User: The target is Sjogrens syndrome scleroderma autoantigen 1 from unclassified Candidatus Hadarchaeia, possibly just one domain: MEEKDVKKMAELLLAGGKMLSQHCQICKSPLFEFKGKIICPIHGEKTKAEPETKKLELPHAEIEHILSEKLASLAEELRGENKKDEMNRILNLMKSILDLLEKLKTGQ

The starting design is an antibody Fv: VH: EVKLDETGGGLVQPGRPMKLSCVASGFTLEYYSMNWVRQSPEKGLEWVAQIKSESEGGETYYSDSVKGRFTISRDDSKSSVYLQMNNLRVEDMGIYYCTGGGIFSSYWGQGTSVTVSS VL: DVVMTQTPLSLPVSLGDQASISCRSSQSLFPFLFLLFFRWYLQKPGQSPKVLIYKASDRASGVPDRFSGSGSGTDFTLKISRVEAEDLGVYFCSQNLQRPVTFGGGTKLEIK

Predicted structure:
């Protein structure tokens, strides 16, 4: 998982975007509803006029789990990495996910 | 409410196959990495296999004791995880749990008993 | 493989006693990560294991505050301030940072 991908997800969640149960078919990232649009954090806007599909907002517990799965995968990458710059990149991504998880708990 | 229900255990002769099933409810299985863990008096709790969530690539991993004999699989449309066990040995005997969750959650089924005896 | 060594293997107590259980891991790679993936489980008779403590010290939902976890690096401790009948069973530590996921051998908490 790339640092820009985690950052874009965090920006969407903090700006009030709603994580949906559906994935982007290209990159498998969770889709978001923001300002009436369906957005892949990586590939941008997907669909503008599908109101019935927009009603599948993920429960808070599942959002926390999805972030936890990404955190676990980053931990696996870190264990296999020995280059200092890459280790720092992975650690920063993990910190960003942990910070986001804390904000979601306090934000309800 | 989250539930994991294992089925398919029973008595089997050494060398024969058996397939375990785990049906999940109360969460969207496709986001979850899932494992099989077995328990015996001799070895205690022993991790057997993992299948990663589809969002994390869906790869499978096995303990050394079962590599080449066991296959974990998933069918997210049926909310199910499977463990195909081939060429069973007496040391494979135990209670098999389907488990899931993440860093901050842990779900275990009730277990299904596997007895390997001549 | 990360070996998880629990002591004691059996811990007889009277109700109301304090109990202390130790777990030591064979490796200390990435201490921050090991802490995240370190857990305590309780298996009551006839039941599957249930998580008590995440991250070495965070109680799972519904776990009473008489349970406390501590430790870092390779040494971890679970304490029960006043043992009740519902606390009896086998306690396991576990790490799931590194495959294979490994468990301690268990500590049986039982009445004297």
């Amino acid at each position: 998982m790339e640092e820009k991908d985690v950052k874009k997800m965090a920006e969407l969640l903090l700006a009030g975007g709603k994580m949906l149960s559906q994935h982007c078919q290209i990159c498998k990232s969770p889709l978001f509803e923001f300002k009436g649009k369906i957005i892949c954090p990586i590939h941008g806007e997907k669909t503008k006029a599908e109101p019935e599909t927009k009603k599948l907002e993920l429960p808070h517990a599942e959002i926390e789990h999805i972030l936890s799965e990404k955190l676990a995968s980053l931990a696996e990458e870190l264990r296999g990495e020995n280059k200092k710059d890459e280790m720092n990149r992975i650690l920063n991504l993990m910190k960003s996910i942990l910070d986001l998880l804390e904000k979601l708990k306090t934000g309800q | 409410e989250v539930k994991l229900d294992e089925t398919g255990g029973g008595l089997v002769q050494p060398g024969r196959p058996m397939k375990l099933s785990c049906v999940a409810s109360g969460f969207t299985l496709e986001y979850y990495s899932m494992n099989w863990v077995r328990q015996s008096p001799e070895k205690g709790l022993e991790w057997v296999a993992q299948i990663k969530s589809e969002s994390e690539g869906g790869e499978t991993y096995y303990s050394d004791s079962v590599k080449g004999r066991f296959t974990i699989s998933r069918d997210d449309s049926k909310s199910s995880v499977y463990l195909q066990m081939n060429n069973l040995r007496v040391e494979d005997m135990g209670i098999y749990y389907c488990t899931g969750g993440g860093i901050f959650s842990s779900y275990w089924g009730q277990g299904t008993s596997v007895t390997v005896s001549s | 493989d990360v070996v998880m060594t629990q002591t004691p293997l059996s811990l007889p107590v009277s109700l109301g006693d304090q109990a202390s259980i130790s777990c030591r891991s064979s490796q200390s790679l990435f201490p921050f990560l090991f802490l995240l993936f370190f857990r305590w489980y309780l298996q009551k008779p006839g039941q599957s294991p249930k998580v008590l403590i995440y991250k070495a010290s965070d109680r799972a939902s519904g776990v009473p505050d008489r349970f406390s976890g501590s430790g870092s690096g390779t040494d971890f401790t679970l304490k029960i301030s006043r043992v009740e009948a519902e606390d009896l069973g086998v306690y396991f530590c576990s790490q799931n940072l590194q495959r294979p996921v490994t468990f301690g051998g268990g500590t049986k908490l039982e009445i004297k």

How does it sit?

Expert: Mostly against the target's helices. Numbering runs sequentially along each chain, and all structures and binding outcomes here are computed, not measured.

VH CDR-H1 and CDR-H2 make largely polar contacts along target E62 to E76, and also reach loop residues S21 and H23. VL CDR-L1 lays F30, L33, L36 and F37 on a mostly hydrophobic surface including target A75, L78, M87, M94 and L98. VL CDR-L3 meets target E76 and R79.

User: The first step pairs VH Y31R and E56R. Y31 touches target S21, L58, H65 and I66, while E56 salt-bridges target K70 and hydrogen-bonds to S73. Does the variant bind more or less avidly than the template, our best design so far?

Expert: Less avidly, the prediction says. No reliable pose emerges. Arginine at VH 56 would face a like charge in target K70, a plausible cost, though either edit could be responsible.

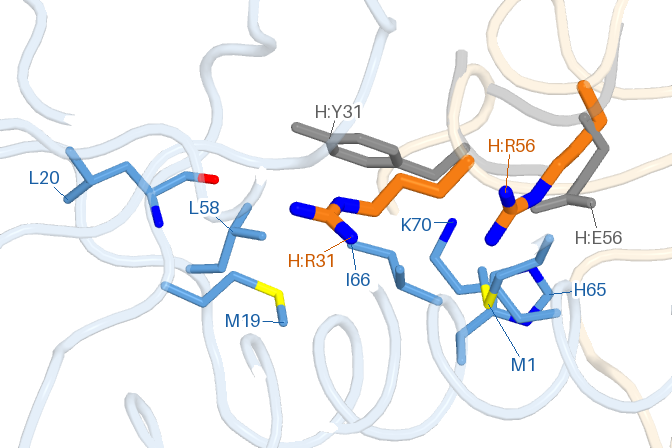
VH Y31R and E56R laid onto the template's pose near target H65, I66 and K70, with old side chains gray, new ones orange and target residues blue. In every panel, a dashed line is a polar contact in that particular model; some don't hold up in repeat predictions, and the text doesn't count them.

User: Should VH E56K with VL F30L bind worse than the template? E56 pairs with target K70, and F30 rests on target L78, R79 and M87.

Expert: Yes, it is predicted to bind worse, and its placement is uncertain. The charge is again reversed beside target K70, and leucine may cover less of the hydrophobic patch than phenylalanine.

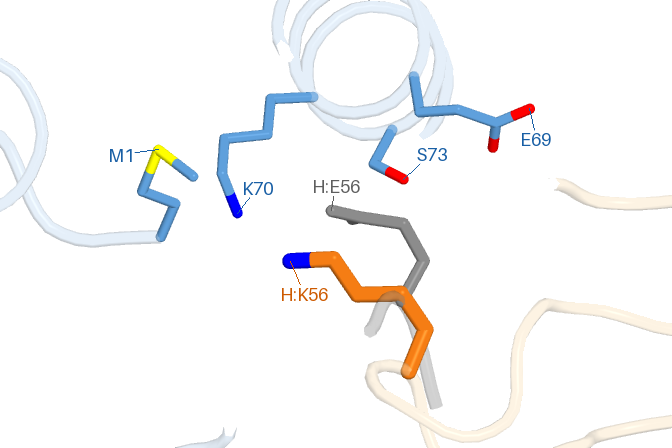
VH E56K laid onto the template's pose near target E69, K70 and S73.

User: Does binding survive VH Y31T and S55R intact? Y31 lies between the target's loop and helix, and S55 only grazes target K28.

Expert: Yes, predicted binding is about the same. The pose shifts: VH T31 contacts target E62 and I66, and R55 hydrogen-bonds to target H23. CDR-H3 gains packing while the backbone bonds from VH T28 and S33 disappear, so gains may offset losses. The template stays.

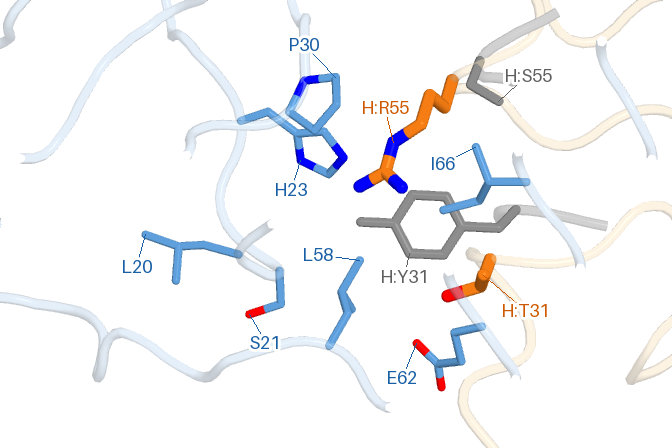
VH Y31T and S55R with target H23, E62 and I66.

User: Would VH F27T with VL L97F disrupt binding? F27 brushes target E62, and L97 bonds to target R79 through its backbone.

Expert: No, binding looks undisturbed in the model. VH T27 hydrogen-bonds to target E62, and VL F97 packs against target R79 without the backbone bond. These contacts bring no net gain, and neither edit is kept.

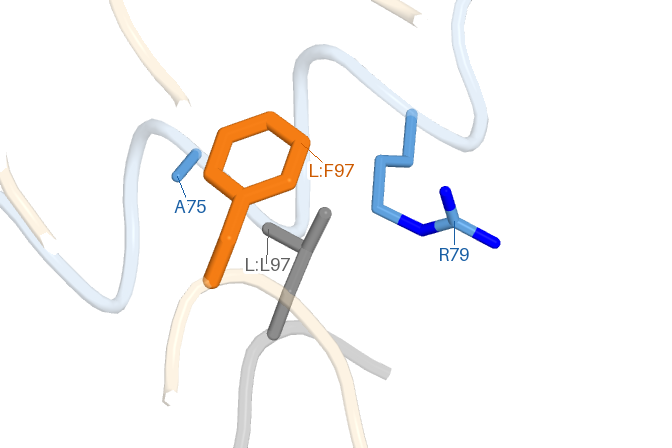
VL L97F with target A75 and R79.

User: VL L36 leans on target L98. After L36F, is binding more or less avid?

Expert: Less avid, by prediction, with no settled pose. Both side chains are hydrophobic, so shape is the likely issue: a rigid ring may not fit where leucine does.

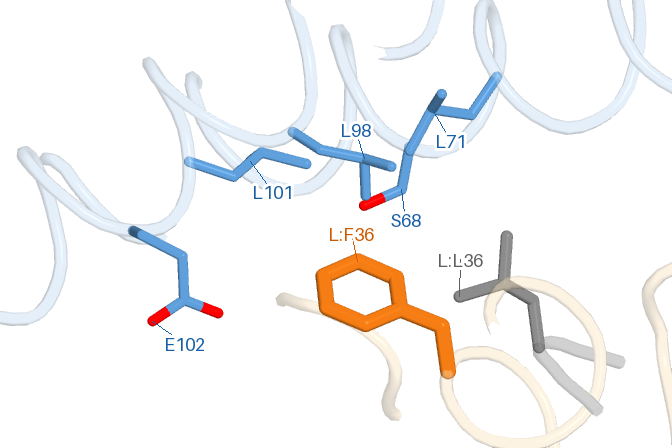
VL L36F with target L71, L98 and L101.

User: Should VH S33A with VL L97A bind worse? S33 hydrogen-bonds to target E69 through side chain and backbone, and L97 has its backbone bond to target R79.

Expert: Yes, it is expected to bind worse. The model cannot place it confidently. Losing the hydroxyl that meets target E69 may matter, but so may shrinking VL 97.

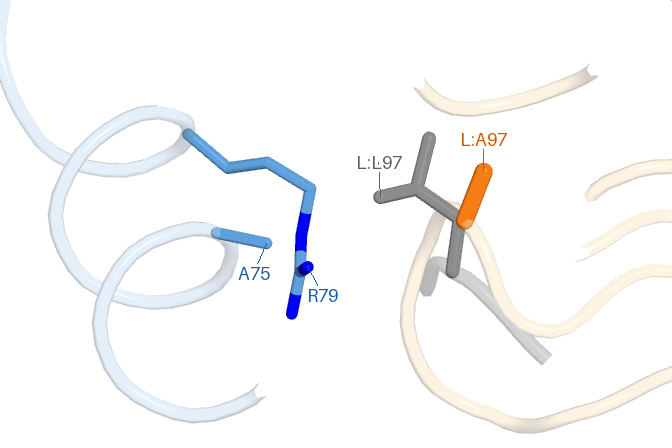
VL L97A laid onto the template's pose near target A75 and R79.

User: Does binding survive VH E56Q and G101S intact? E56 has its bridge to target K70, and G101 skims target H65 and E69.

Expert: No, predicted binding weakens, and the pose is unresolved. Glutamine keeps glutamate's size but cannot form the salt bridge. That fits the earlier VH 56 variants, though each carries a second edit, and serine could crowd CDR-H3 here.

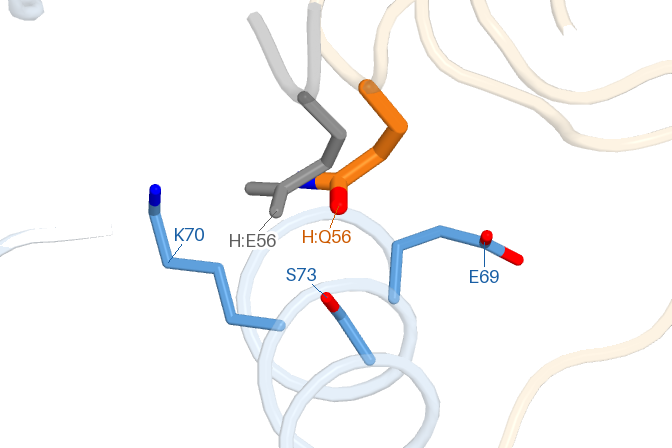
VH E56Q with target E69, K70 and S73.

User: Would VH M34I with VL L97F disrupt binding? M34 has no lasting target contact, and L97 meets target R79 only through its backbone.

Expert: No, it enhances predicted binding, and both edits enter the template. VL F97 now packs on target R79 and keeps the backbone bond, plausibly because a ring suits arginine's long, flat side chain. VH I34 stays off the target but might influence its own loop. L97F brings no gain alongside VH F27T, so it cannot take sole credit.

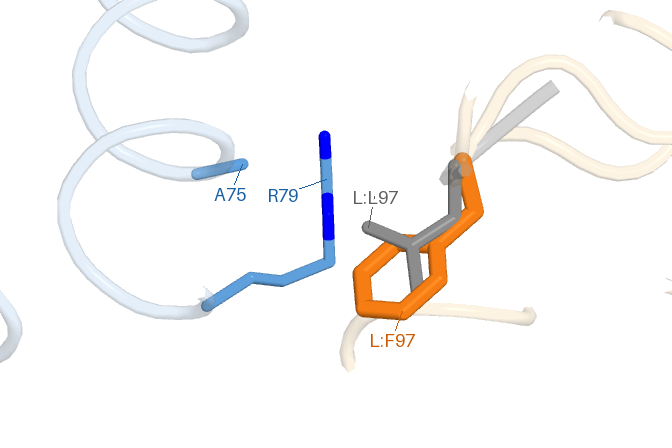
VL L97F with target A75 and R79.

User: VH Y31 now hydrogen-bonds to target S21, Q22 and H65 and contacts P30 and I66. VL F37 covers target A72 and A75. After Y31I and F37V, is binding more or less avid?

Expert: Less avid, the model suggests, and it offers no dependable pose. Both rings become shorter, branched side chains that may leave gaps, especially over the target's small alanines.

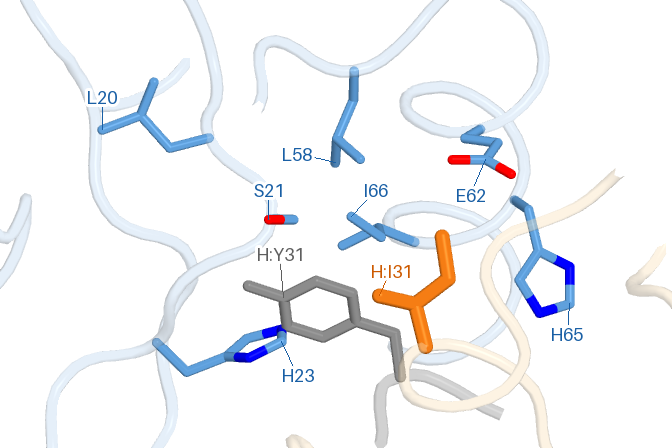
VH Y31I with target S21, H65 and I66.

User: Should VH K52L with VL F97L bind worse? K52 salt-bridges target E76, and F97 lies against target R79.

Expert: Yes, far worse in the prediction, with no trustworthy pose. The edits remove a charge pair and a ring at neighboring spots on the target helix, and both losses may contribute.

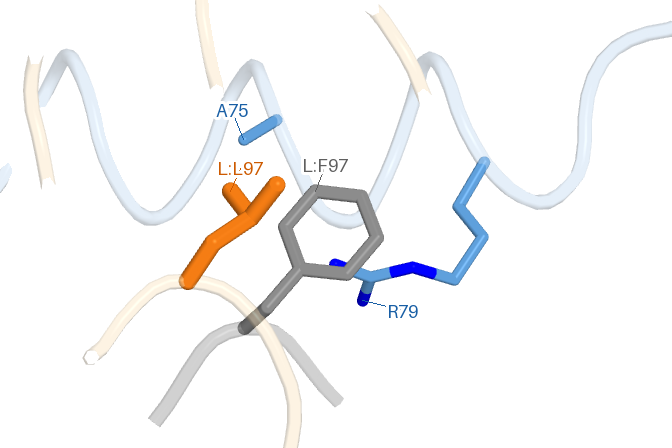
VL F97L with target A75 and R79.

User: Does binding survive VH Y32F and S105P intact? Y32 packs against target H65, which S105 just reaches.

Expert: No, computed binding weakens. VH F32 spreads over target E62, H65 and I66, and P105 remains peripheral, but VH Y31 loses its backbone bond to H65. Proline may constrain CDR-H3, though the contacts give no clear explanation.

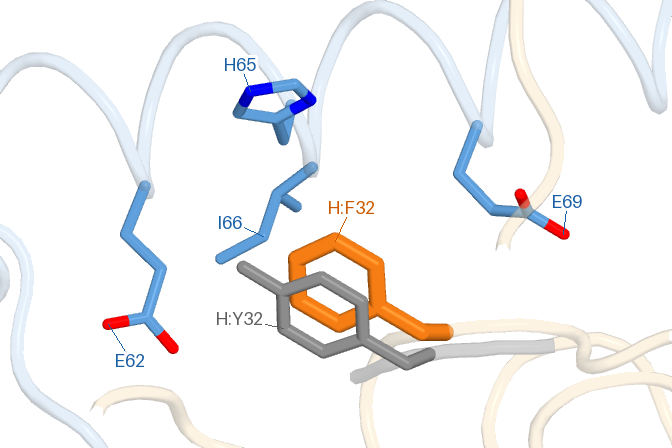
VH Y32F with target E62, H65 and I66.

User: Would VH Y31P with VL F97S disrupt binding? Y31 bonds to the target's loop and H65, and F97 covers target R79.

Expert: Yes, predicted binding is severely disrupted, leaving no credible pose. Proline restricts the backbone and could distort CDR-H1, while serine offers target R79 little surface.

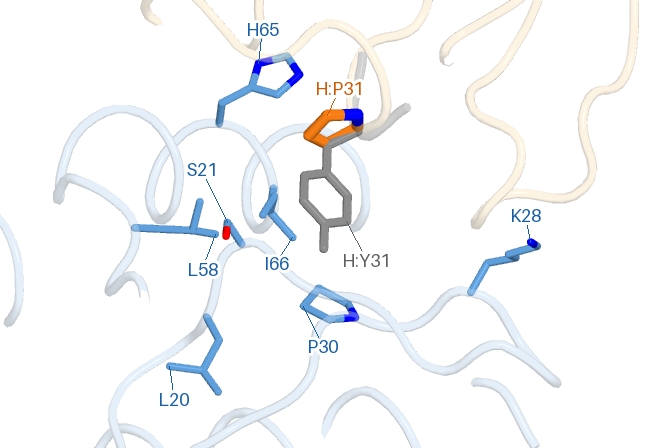
VH Y31P laid onto the template's pose near target S21, H65 and I66.

User: After VH Y32I alone, replacing the ring against target H65, is binding more or less avid?

Expert: More avid, according to the model, so it joins the template. VH I32 still contacts target H65, but its neighbors rearrange. VH F27 gains packing on H65, Y31 on target E62, and S53 bonds to target E69. Hydrogen bonds from VH E30 and Y31 to target H23, S21 and H65 are lost. The smaller side chain may let CDR-H1 settle better along the helix.

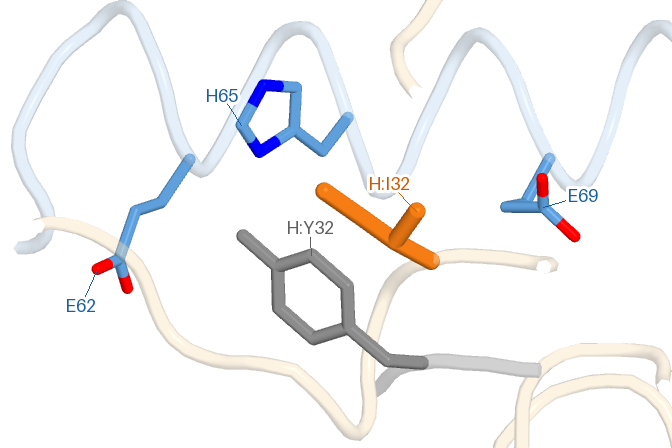
VH Y32I with target E62, H65 and E69.

User: Should VH K52L by itself bind worse? The lysine still pairs with target E76.

Expert: Yes, it is predicted to bind worse. VH L52 finds no stable partner, and VH F27 slips off target H65. This step isolates the edit, and the lost salt bridge is the likely cause.

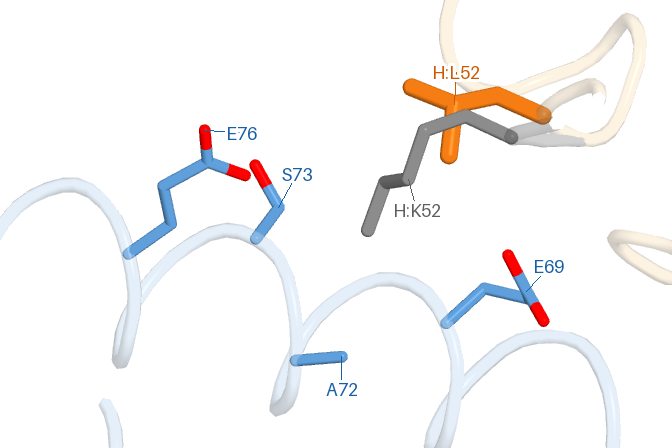
VH K52L with target E69, S73 and E76.

User: Does binding survive VH I103L with VL F37Y intact? I103 contacts target S68 and L71, with a backbone bond to S68, and F37 covers target A72 and A75.

Expert: Yes, and predicted binding improves, so both are carried forward. VH L103 bonds through its backbone to target E64 as well as S68, and packs on target L101. VL Y37 touches target L71, A72 and A75 only lightly. Leucine's different branching may seat CDR-H3 better, but neither edit is tested alone.

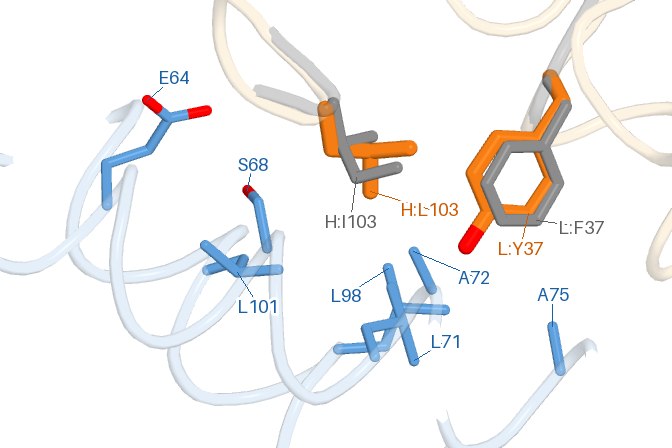
VH I103L and VL F37Y with target E64, S68, A72, A75 and L101.

User: Would VH G102K disrupt binding? The glycine makes only glancing contact with target E64, H65 and S68.

Expert: Yes, drastically in the prediction, and no firm pose remains. Although target E64 offers an opposite charge, there may be no room for a side chain so near the helix.

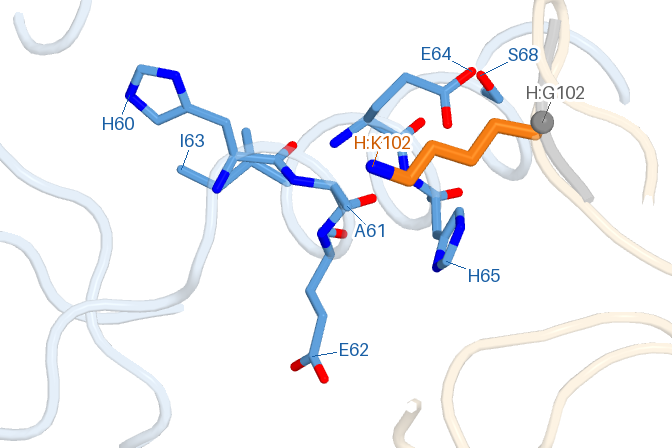
VH G102K laid onto the template's pose near target E64, H65 and S68.

User: VH Y31 now packs on target E62 and I66. VL R99 salt-bridges target E76, close to the like-charged R79. After Y31K and R99K, is binding more or less avid?

Expert: Much less avid, as modelled, with the pose undetermined. Lysine may cover target I66 poorly, and at VL 99 it keeps the charge but lacks arginine's forked hydrogen-bonding tip. Either could matter.

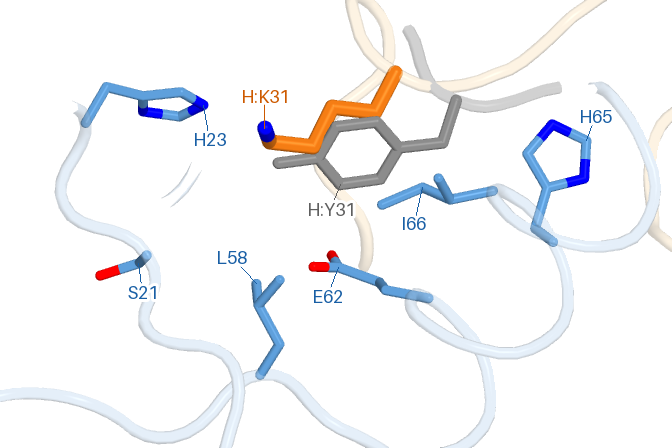
VH Y31K with target E62, H65 and I66.

User: Should VH G102N bind worse? That is the glycine skimming target E64, H65 and S68.

Expert: Yes, it is expected to bind far worse, again without a convincing pose. A smaller, neutral side chain fares as badly as lysine, suggesting that the site needs glycine's tiny size or backbone freedom.

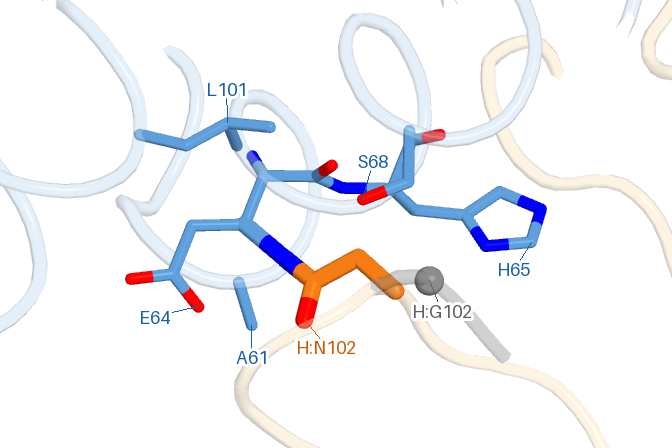
VH G102N with target E64, H65 and S68.

User: Which design comes out best, and what does this target want?

Expert: The best carries VH Y32I, M34I and I103L with VL F37Y and L97F: VH: EVKLDETGGGLVQPGRPMKLSCVASGFTLEYISINWVRQSPEKGLEWVAQIKSESEGGETYYSDSVKGRFTISRDDSKSSVYLQMNNLRVEDMGIYYCTGGGLFSSYWGQGTSVTVSS VL: DVVMTQTPLSLPVSLGDQASISCRSSQSLFPFLFLLYFRWYLQKPGQSPKVLIYKASDRASGVPDRFSGSGSGTDFTLKISRVEAEDLGVYFCSQNFQRPVTFGGGTKLEIK

It is predicted to bind far better than the start, with moderate confidence in the interface.

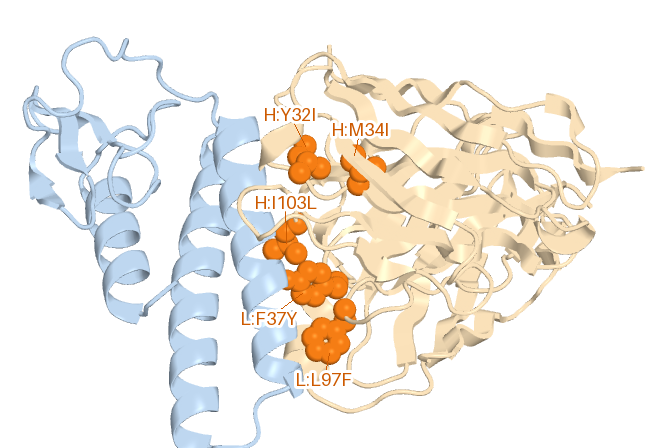
The final complex, with the target pale blue, the binder pale orange and side chains that differ from the start as orange spheres.

The predictions favor matching the charges along the target helix: lysine at VH 52 for target E76 and, less certainly, glutamate at VH 56 for K70 and arginine at VL 99 for E76. Hydroxyl side chains at VH 28, 33 and 53 suit target E62 and E69. In the final model, VL K55 and D58 also pair with target E102 and K105.

Hydrophobic contacts appear to depend on shape. Isoleucine at VH 32 is favored against target H65, and leucine at VL 36 against L98. The best design also sets VH L103 and F104 on target L101, VL F30 and L33 on M87 and M94 respectively, and VL F97 on R79, although their separate contributions are unknown.

The clearest things to avoid are replacing glycine at VH 102, removing the charge at VH 52 and putting phenylalanine at VL 36. Paired edits also argue for keeping VH 56 acidic and for caution at VH 31, where only threonine, alongside VH S55R, matches tyrosine's predicted binding.